Side-chain swaps in a nanobody against ribosomal protein uS2c

The site posed a problem of mixed chemistry: a largely helical surface where nonpolar and aromatic side chains lay among lysines and acidic residues. A binder had to cover the greasy patches while accommodating the charges beside them. The target was small ribosomal subunit protein uS2c (rps2) from Bigelowiella natans.

Target sequence: MNFELKNFNTIRINKNQTILIKTTNLENSSKEDTYQFILKMLKAGVHFGHKIKKWNPKMSPFIYQKLQGIHIIDIIQSYTYLKKACKLVYSKSLTDNYNTFLFVGTKKQSPIPNSIFYHASRCNSFYINNKWLSGMLTNWENTTRSINTLKYLKVYQKTNMFSKLSMKTHSIIDKKKNRLEKYFGGIQNMTSLPSTVILVGQHNEITASKECRKLGINNITILDTDCNPEFVDLFIPANDDSSSSLNLILGELQVAINIGRQKFCENLKTWKNSSSILKQI

Starting nanobody: EVQLVESGGGLVQPGGSLRLSCAASGSTFSDNYMAWYRQAPGKGRELVAGIYSDDSTSYADSVKGRFTISRDNAKNTLYLQMNSLRPEDTAVYYCARDDYTWGSYRYTDHWGQGTLVTVSS

Here is the predicted structure of the unmutated complex.
């Protein structure tokens, strides 16, 4: 039997024929696609920063101008850094390890917690959107114990033994379970530390950022004009207050992760078929 | 077009070392995801090591501490240093490069033809 890896990839990429043809033509049209995406970013308000007084001077290279008392973020740099971030998370999603990504954003009375939950859920990733407890990553053994307690209580509440307990004991167990669900529900199926953390709202998540640095976990952060770029490994200079800006940026990260995971699943099918054909050696 | 050519495979005794090389040609220099995969006879292909666009690395548990992935972007070459080789490391080793185009949501794989590594007494 005559296999070539290029033939496998061509067959997988060429499943609709349009993918191969579009790949060969895409570089010739990429400037127009770039322009259209930048317009989409402008429409989403990605470029609107905070009030001039609240800025961090270290964000100066990423500010285009001042307008009506606020800083306007350089949208070209926002685009460039978003492109780099999407390429990176795509590459890191080429695995069957679901523990790779953790989305973090807990700022109350902002669109951050809901956007974090929405996008993490839609790429089979984990999230912390209520409160970051000190040591959630650096004290992983304690975090794992809390996760296991949460799982145990969920099962226990469905047992006959639980149904026989007093109303007072029911309430105590319910309160404990609800507290654990509040803080650990988004990571209850994590079995190991993540390799990449996506943060929104640097000021609210400084403890998480420090834990990532201590553990050598990659930190991708959306940085508004009031943030410090020195604390992150890869950042996207962008508006972090607007629902439309957050959903555009997190949505692109979500899509990149899903594409990489889909590709890995397709590769596994191809490799399993090759393995069954090649068993004779 | 991108072409990948592996070299450095061969026969080695247990505990020995080999260095695999993968020369890439035919494309612009870029920091794409590159990886080494291996396929033992009768088994599925598995990831051995990867190097990401930010030069961070990942390794399969079976090779951690023994194998080191690296690349030289000026020479457009990917390396796999394999130390403390074991008979279970016997496989055809493949170099791979993944080109992802953000915006159009498309990807293109490039694979080498493979180089055989045999670890036996």
């Amino acid at each position: 039997m005559n296999f070539e890896l290029k033939n496998f990839n061509t067959i997988r990429i060429n499943k609709n024929q349009t993918i191969l043809i579009k790949t060969t033509n895409l570089e010739n049209s990429s400037k127009e696609d770039t322009y259209q995406f930048i317009l989409k970013m402008l429409k989403a308000g990605v470029h609107f920063g905070h009030k001039i007084k609240k800025w961090n001077p270290k964000m100066s290279p990423f500010i285009y101008q001042k307008l009506q008392g606020i800083h306007i973020i350089d949208i070209i740099q926002s685009y460039t850094y978003l492109k780099k971030a999407c390429k990176l998370v795509y590459s890191k999603s080429l695995t069957d390890n679901y523990n790779t990504f953790l989305f973090v954003g807990t700022k109350k009375q902002s669109p951050i917690p809901n956007s974090i939950f929405y996008h993490a859920s839609r790429c089979n990733s984990f999230y912390i959107n209520n409160k970051w407890l000190s040591g959630m990553l650096t004290n992983w053994e304690n975090t794992t114990r809390s996760i296991n307690t949460l799982k145990y209580l969920k099962v226990y509440q469905k047992t006959n033994m639980f149904s026989k307990l007093s109303m007072k004991t029911h309430s105590i167990i319910d309160k404990k379970k609800n507290r654990l669900e509040k803080y650990f529900g988004g990571i209850q199926n994590m079995t190991s530390l993540p390799s990449t953390v996506i943060l929104v709202g640097q000021h609210n998540e400084i403890t998480a950022s420090k834990e990532c640095r201590k553990l050598g976990i990659n930190n991708i952060t959306i940085l508004d004009t009031d943030c410090n770029p020195e604390f992150v490994d890869l950042f996207i200079p962008a508006n972090d207050d607007s629902s439309s800006s957050l959903n555009l940026i997190l949505g692109e990260l979500q899509v990149a992760i899903n594409i990489g995971r889909q590709k890995f699943c397709e590769n596994l099918k191809t490799w399993k078929n090759s393995s069954s054909i090649l068993k004779q050696i | 077009e991108v072409q990948l050519v592996e070299s450095g495979g061969g026969l080695v005794q247990p505990g020995g070392s080999l260095r695999l090389s993968c020369a890439a040609s035919g494309s612009t220099f870029s920091d794409n995801y590159m990886a080494w995969y291996r396929q033992a006879p009768g088994k599925g292909r598995e990831l051995v090591a990867g190097i990401y666009s930010d030069d961070s690395t990942s390794y399969a548990d079976s090779v951690k501490g023994r194998f080191t992935i690296s690349r030289d972007n000026a020479k457009n070459t990917l390396y796999l240093q394999m130390n403390s080789l074991r008979p279970e490391d016997t496989a055809v080793y493949y170099c791979a490069r993944d080109d992802y185009t953000w915006g159009s949501y498309r990807y293109t794989d490039h694979w080498g033809q493979g180089t055989l590594v045999t670890v036996s007494s």

All structures and changes in binding were computed predictions, and none was measured at the bench. Residues were numbered sequentially along each chain, without an antibody numbering scheme. Each variant was built on the incumbent, the best design up to that point.

In the starting model, the binder's CDR3 loop laid Tyr100, Trp102, Tyr105 and Tyr107 across the target's helices. CDR1 and CDR2 met the stretch from target Leu88 to Leu94, and the framework rested against target Trp271.

Variant 1. S27F+T108E left predicted binding about level with the starting design. Neither position, in CDR1 and CDR3 respectively, held a steady target contact before or after. Elsewhere, the backbone of binder Asp31 gained a hydrogen bond to target Lys87, while binder Tyr107 lost its bond to target Glu266. Such gains and losses may have cancelled, and the swaps were dropped.

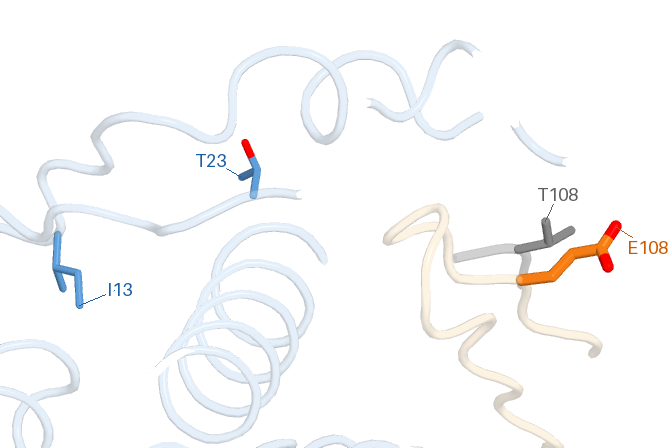
The T108E swap near target Ile13 and Thr23, with the old side chain in gray, the new one in orange and target residues in blue. Throughout, dashed lines are the polar contacts of just the one model drawn; the text goes by what most predictions agree on, which may be fewer bonds.

Variant 2. For S27F+R97A, the predicted effect was neutral. Binder Arg97, at the base of CDR3, had no lasting partner on the target, and neither alanine there nor Phe27 found one. The starting design remained the incumbent.

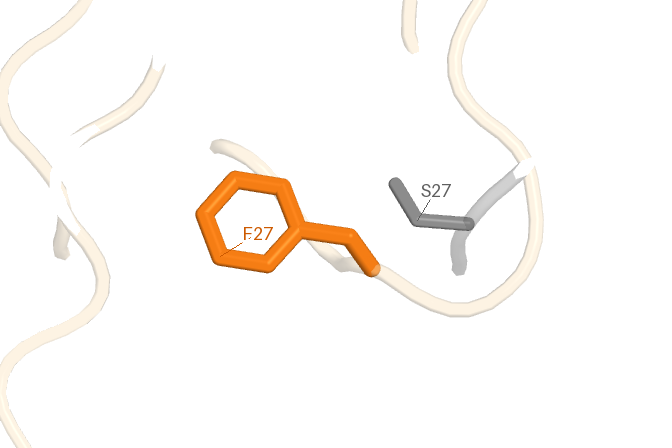
The S27F swap, with no target residue near enough to draw.

Variant 3. S27F+T101K+R106E was expected to bind about as well as the incumbent and was set aside. None of the swapped residues engaged the target. The pose shifted, giving binder Arg45 backbone hydrogen bonds with target Trp271 and Asn273, while binder Tyr37 came off Trp271.

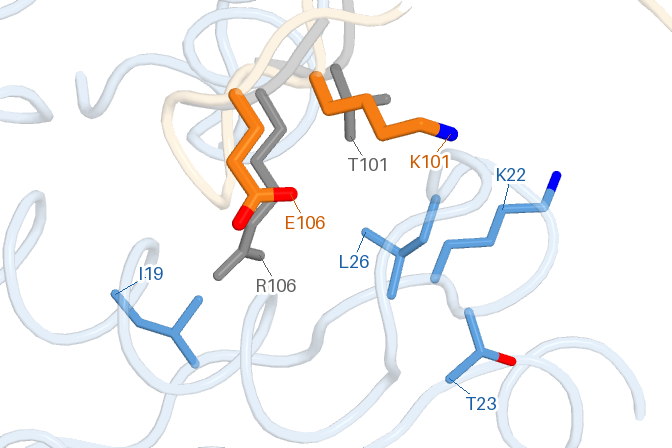
R106E and T101K, shown with target Ile19, Lys22, Thr23 and Leu26.

Variant 4. S27F+N32E made no appreciable difference to predicted binding. Binder Asn32 had only grazed target Lys87, whereas the longer, negatively charged Glu32 formed a salt bridge with it, as did binder Asp99. Meanwhile binder Asp98 lost its salt bridge to target Lys263. Pairing at one lysine may have been offset at the other, and the incumbent stood.

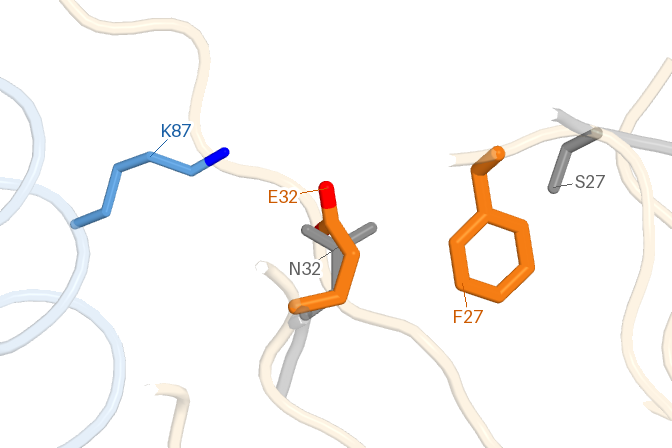
N32E and S27F, shown with target Lys87.

Variant 5. S27F+T101E was expected to be a stronger binder and became the incumbent. Neither position touched the target steadily, before or after. In a shifted pose, however, binder Asp99 formed a salt bridge with target Lys87, and binder Tyr100 reached target Cys86. The benefit therefore seemed indirect, perhaps arising from the placement of CDR3. Phe27 had appeared in all the neutral variants, which pointed toward Glu101, but neither swap was tested alone.

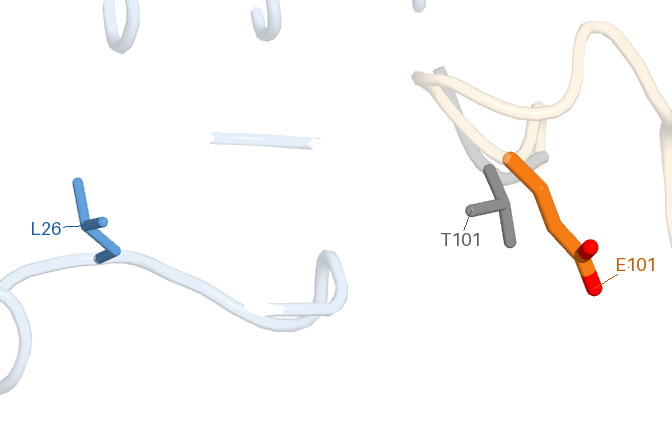
The T101E swap, shown with target Leu26.

Variant 6. The predicted effect of G50S+E101T was negligible. Both positions stayed out of steady contact, although the pose moved and binder Asp109 settled against target Lys263. Restoring threonine cost nothing evident alongside Ser50, a caution against treating Glu101 as essential. The incumbent kept Gly50 and Glu101.

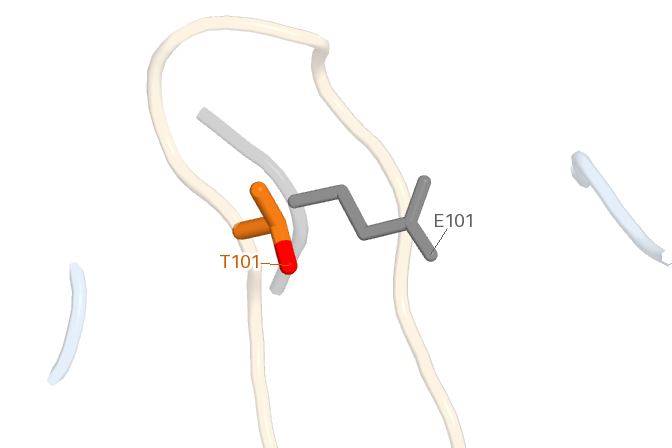
The E101T swap, with no target residue within drawing distance.

Variant 7. With F27T+S58H, the nanobody was expected to be neither stronger nor weaker as a binder. Position 27 still had no partner, but His58 in CDR2 reached target Thr95, which the shorter serine had not. Binder Tyr52 gained hydrogen bonds to target Thr95 and Asn99. The shifted pose also broke the salt bridges of binder Asp98 and Asp99, possibly cancelling those gains. Neither swap was kept.

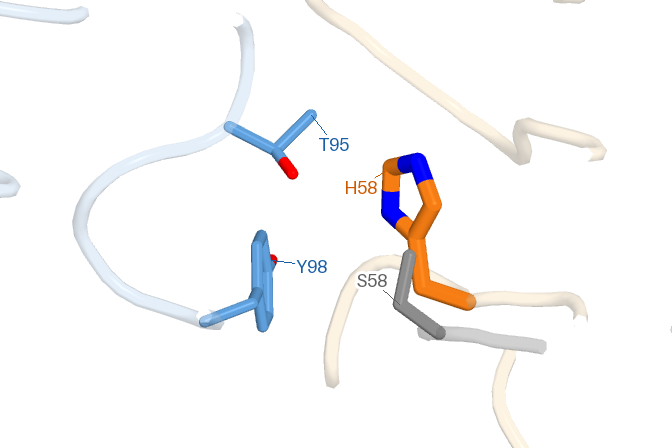
The S58H swap, shown with target Thr95 and Tyr98.

Variant 8. D99Y alone had a neutral predicted effect. The binder exchanged the salt bridge between Asp99 and target Lys87 for a hydrogen bond between Tyr99 and target Glu27. The pose moved, adding nonpolar contacts such as binder Leu47 against target Phe264. The salt bridge thus appeared replaceable, though the incumbent retained Asp99.

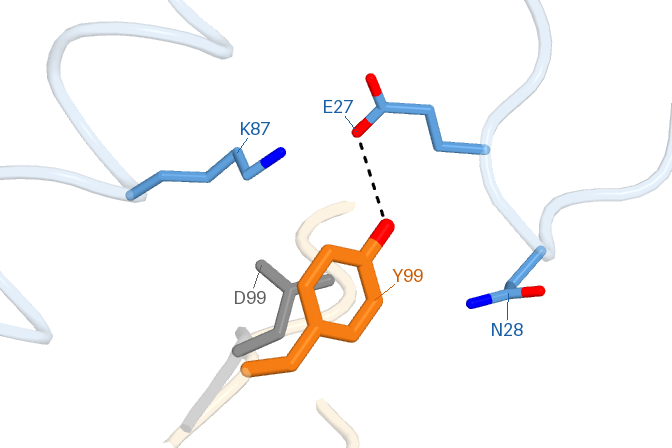
The D99Y swap, shown with target Glu27, Asn28 and Lys87.

Variant 9. S58H+Y105H had a slightly positive predicted effect, and both swaps were carried forward. Binder His58 again lay against target Thr95, and binder Tyr52 hydrogen-bonded to that threonine. In CDR3, the smaller His105 preserved tyrosine's hydrogen bond to target Glu252 and its contact with Val255, but gave up packing against Glu252 and Ile259. A ring able to donate a hydrogen bond seemed sufficient there, although the gain could not be assigned to either swap.

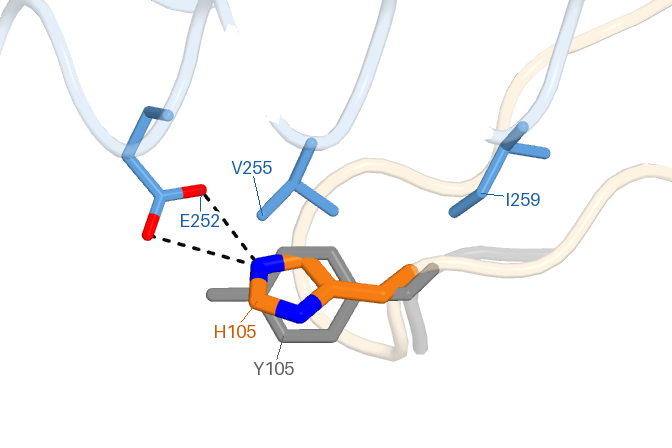
The Y105H swap, shown with target Glu252, Val255 and Ile259.

Variant 10. G50A+S53N+S56D was expected to be a weaker binder and was discarded. Binder Ser56 had hydrogen-bonded to target Lys92, but Asp56, despite its complementary charge, merely brushed target Leu88. Binder Asn53 lost serine's faint contact with Leu88, and Ala50 only skimmed target Ser91. As the pose shifted, binder Tyr33, Tyr37 and Tyr52 left target Leu94, Trp271 and Ser91, respectively. Disturbed seating of CDR2 was a plausible cause, with no single swap isolated.

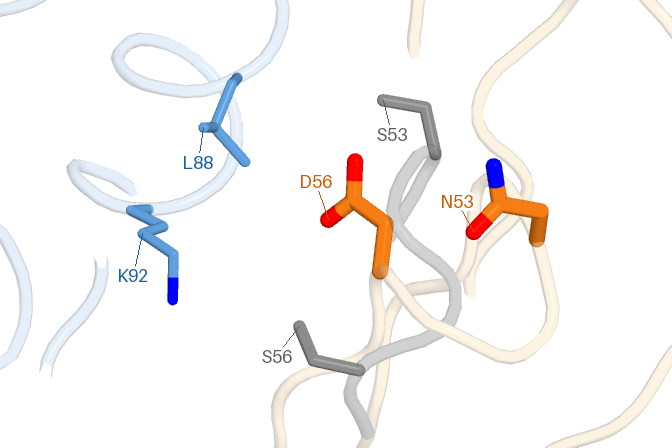
S56D and S53N, shown with target Leu88 and Lys92.

Variant 11. For D54F+S56T+D99L+H105F, the predicted effect was strongly negative. In the incumbent, binder Asp54 and Ser56 had bonded with target Lys92, Asp99 with target Lys87, and His105 with target Glu252. The variant could not be placed reliably on the target, so its contacts were unknown. Phenylalanine and leucine offered no charge or hydrogen-bonding group, and removing so much polar pairing at once probably hurt. All the swaps were rejected.

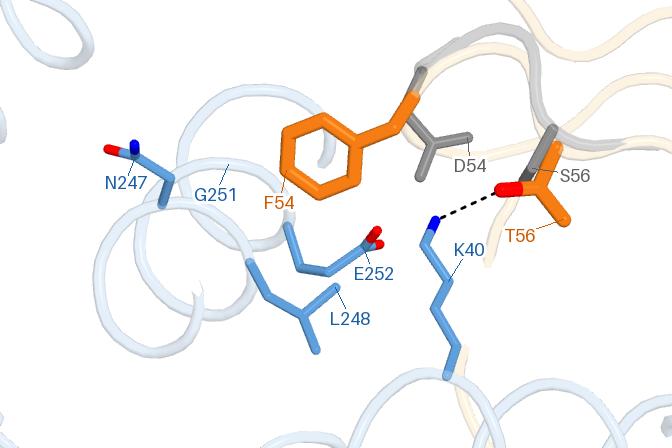
D54F and S56T, with the old binder laid onto the new pose, shown with target Lys40, Asn247, Leu248, Gly251 and Glu252.

Variant 12. S30D+G50A+S53E+H58E+S104K was expected to be a slightly stronger binder and took over as incumbent. Where binder Ser53 had scarcely met target Leu88, Glu53 lay along target Lys87 and hydrogen-bonded to Ser91. Binder Lys104 formed a salt bridge with target Asp33, where serine had had no partner. Binder positions 30 and 50 stayed out of contact, Glu58 lost histidine's hold on target Thr95, and Asp54 and Ser56 lost their bonds to target Lys92. The reach of the longer side chains at 53 and 104 may have narrowly outweighed the losses.

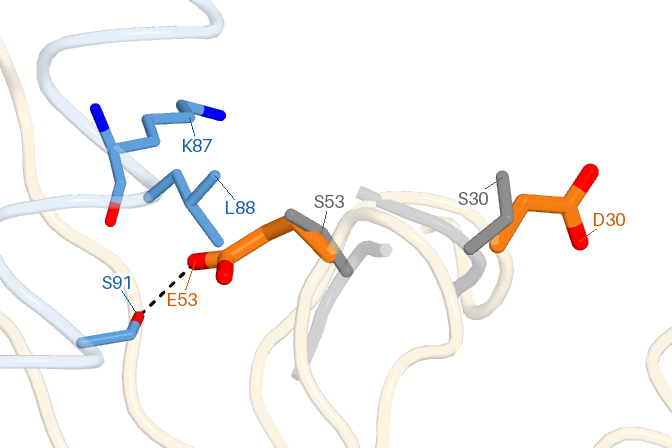
S53E and S30D, shown with target Lys87, Leu88 and Ser91.

Variant 13. A35G+E58S gave a small positive predicted effect and was adopted. Binder position 35 had no steady contact in either form, and the restored Ser58 only grazed target Thr95. Nearby, binder Leu47 settled onto Thr95, while Tyr52 and Ser56 recovered their hydrogen bonds to target Thr95 and Lys92. The smaller residues may have let their neighbours seat better, although Tyr52 left target Leu88.

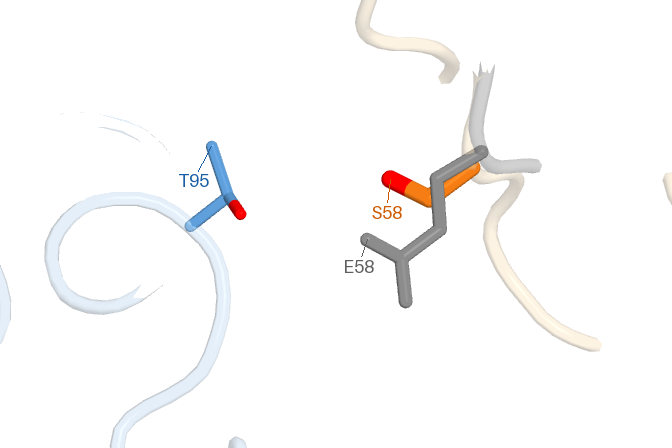
The E58S swap, shown with target Thr95.

Variant 14. S56Q was expected to make a weaker binder, so Ser56 stayed. Glutamine lost the hydrogen bond to target Lys92 and made only glancing contact with Leu88. The pose shifted, taking binder Tyr33 off target Leu94 and costing binder Tyr52 its packing against Lys92 and its bond to Thr95. This isolated swap suggested that a longer polar side chain could not stand in for serine's compact hydroxyl.

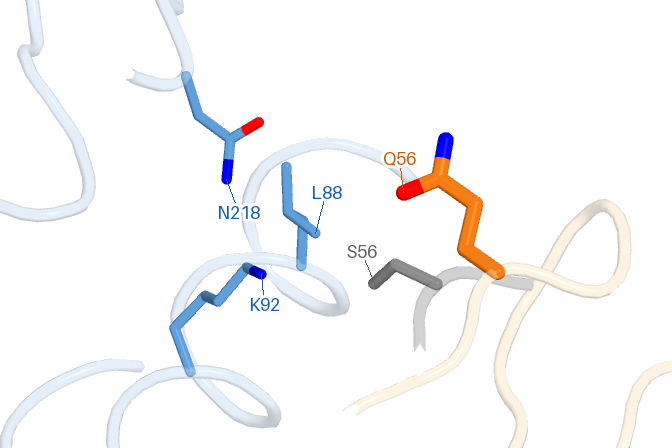
The S56Q swap, shown with target Leu88, Lys92 and Asn218.

The best design overall was variant 13: EVQLVESGGGLVQPGGSLRLSCAASGFTFDDNYMGWYRQAPGKGRELVAAIYEDDSTSYADSVKGRFTISRDNAKNTLYLQMNSLRPEDTAVYYCARDDYEWGKHRYTDHWGQGTLVTVSS

It carried S27F+S30D+A35G+G50A+S53E+T101E+S104K+Y105H. Its interface was modelled with confidence, and it was expected to be a far stronger binder than the starting nanobody.

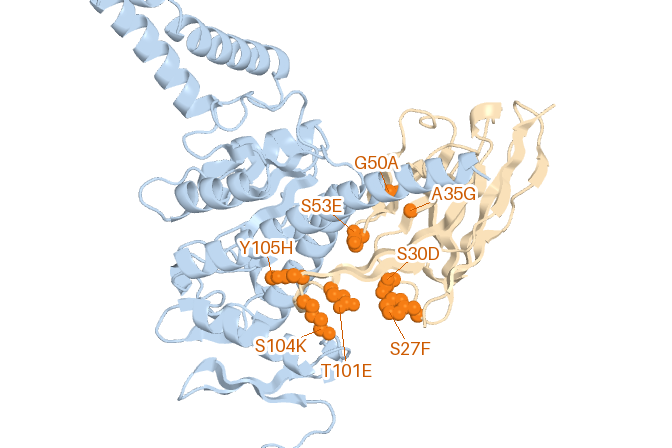
The whole final complex, with the target in pale blue, the binder in pale orange and side chains that differ from the start as orange spheres.

The predictions favored an aromatic core edged with polar partners for the target's charges. Binder Trp102 covered target Phe37, Tyr79, Leu82, Lys83 and Cys86 and hydrogen-bonded to Glu252, while binder Tyr100 and Tyr107 met target Tyr90. Binder Tyr33 and Tyr52 covered the stretch from target Ser91 to Thr95, and framework Tyr37 and Arg45 held target Trp271. These residues were never swapped, so their importance was inferred from contacts alone.

Around that core, the models favored acidic binder residues facing target lysines: Asp98 and Asp109 at Lys263, and Glu53 and the replaceable Asp99 at Lys87. They also favored serine at binder position 56 and a hydrogen-bonding ring at 105 facing target Glu252. The case for binder Lys104 was less clear, since its salt bridge was not among the final contacts. The changes to avoid were enlarging Ser56 and replacing several polar contacts with hydrophobic residues at once. A new contact often brought no predicted gain when existing ones were lost along with it.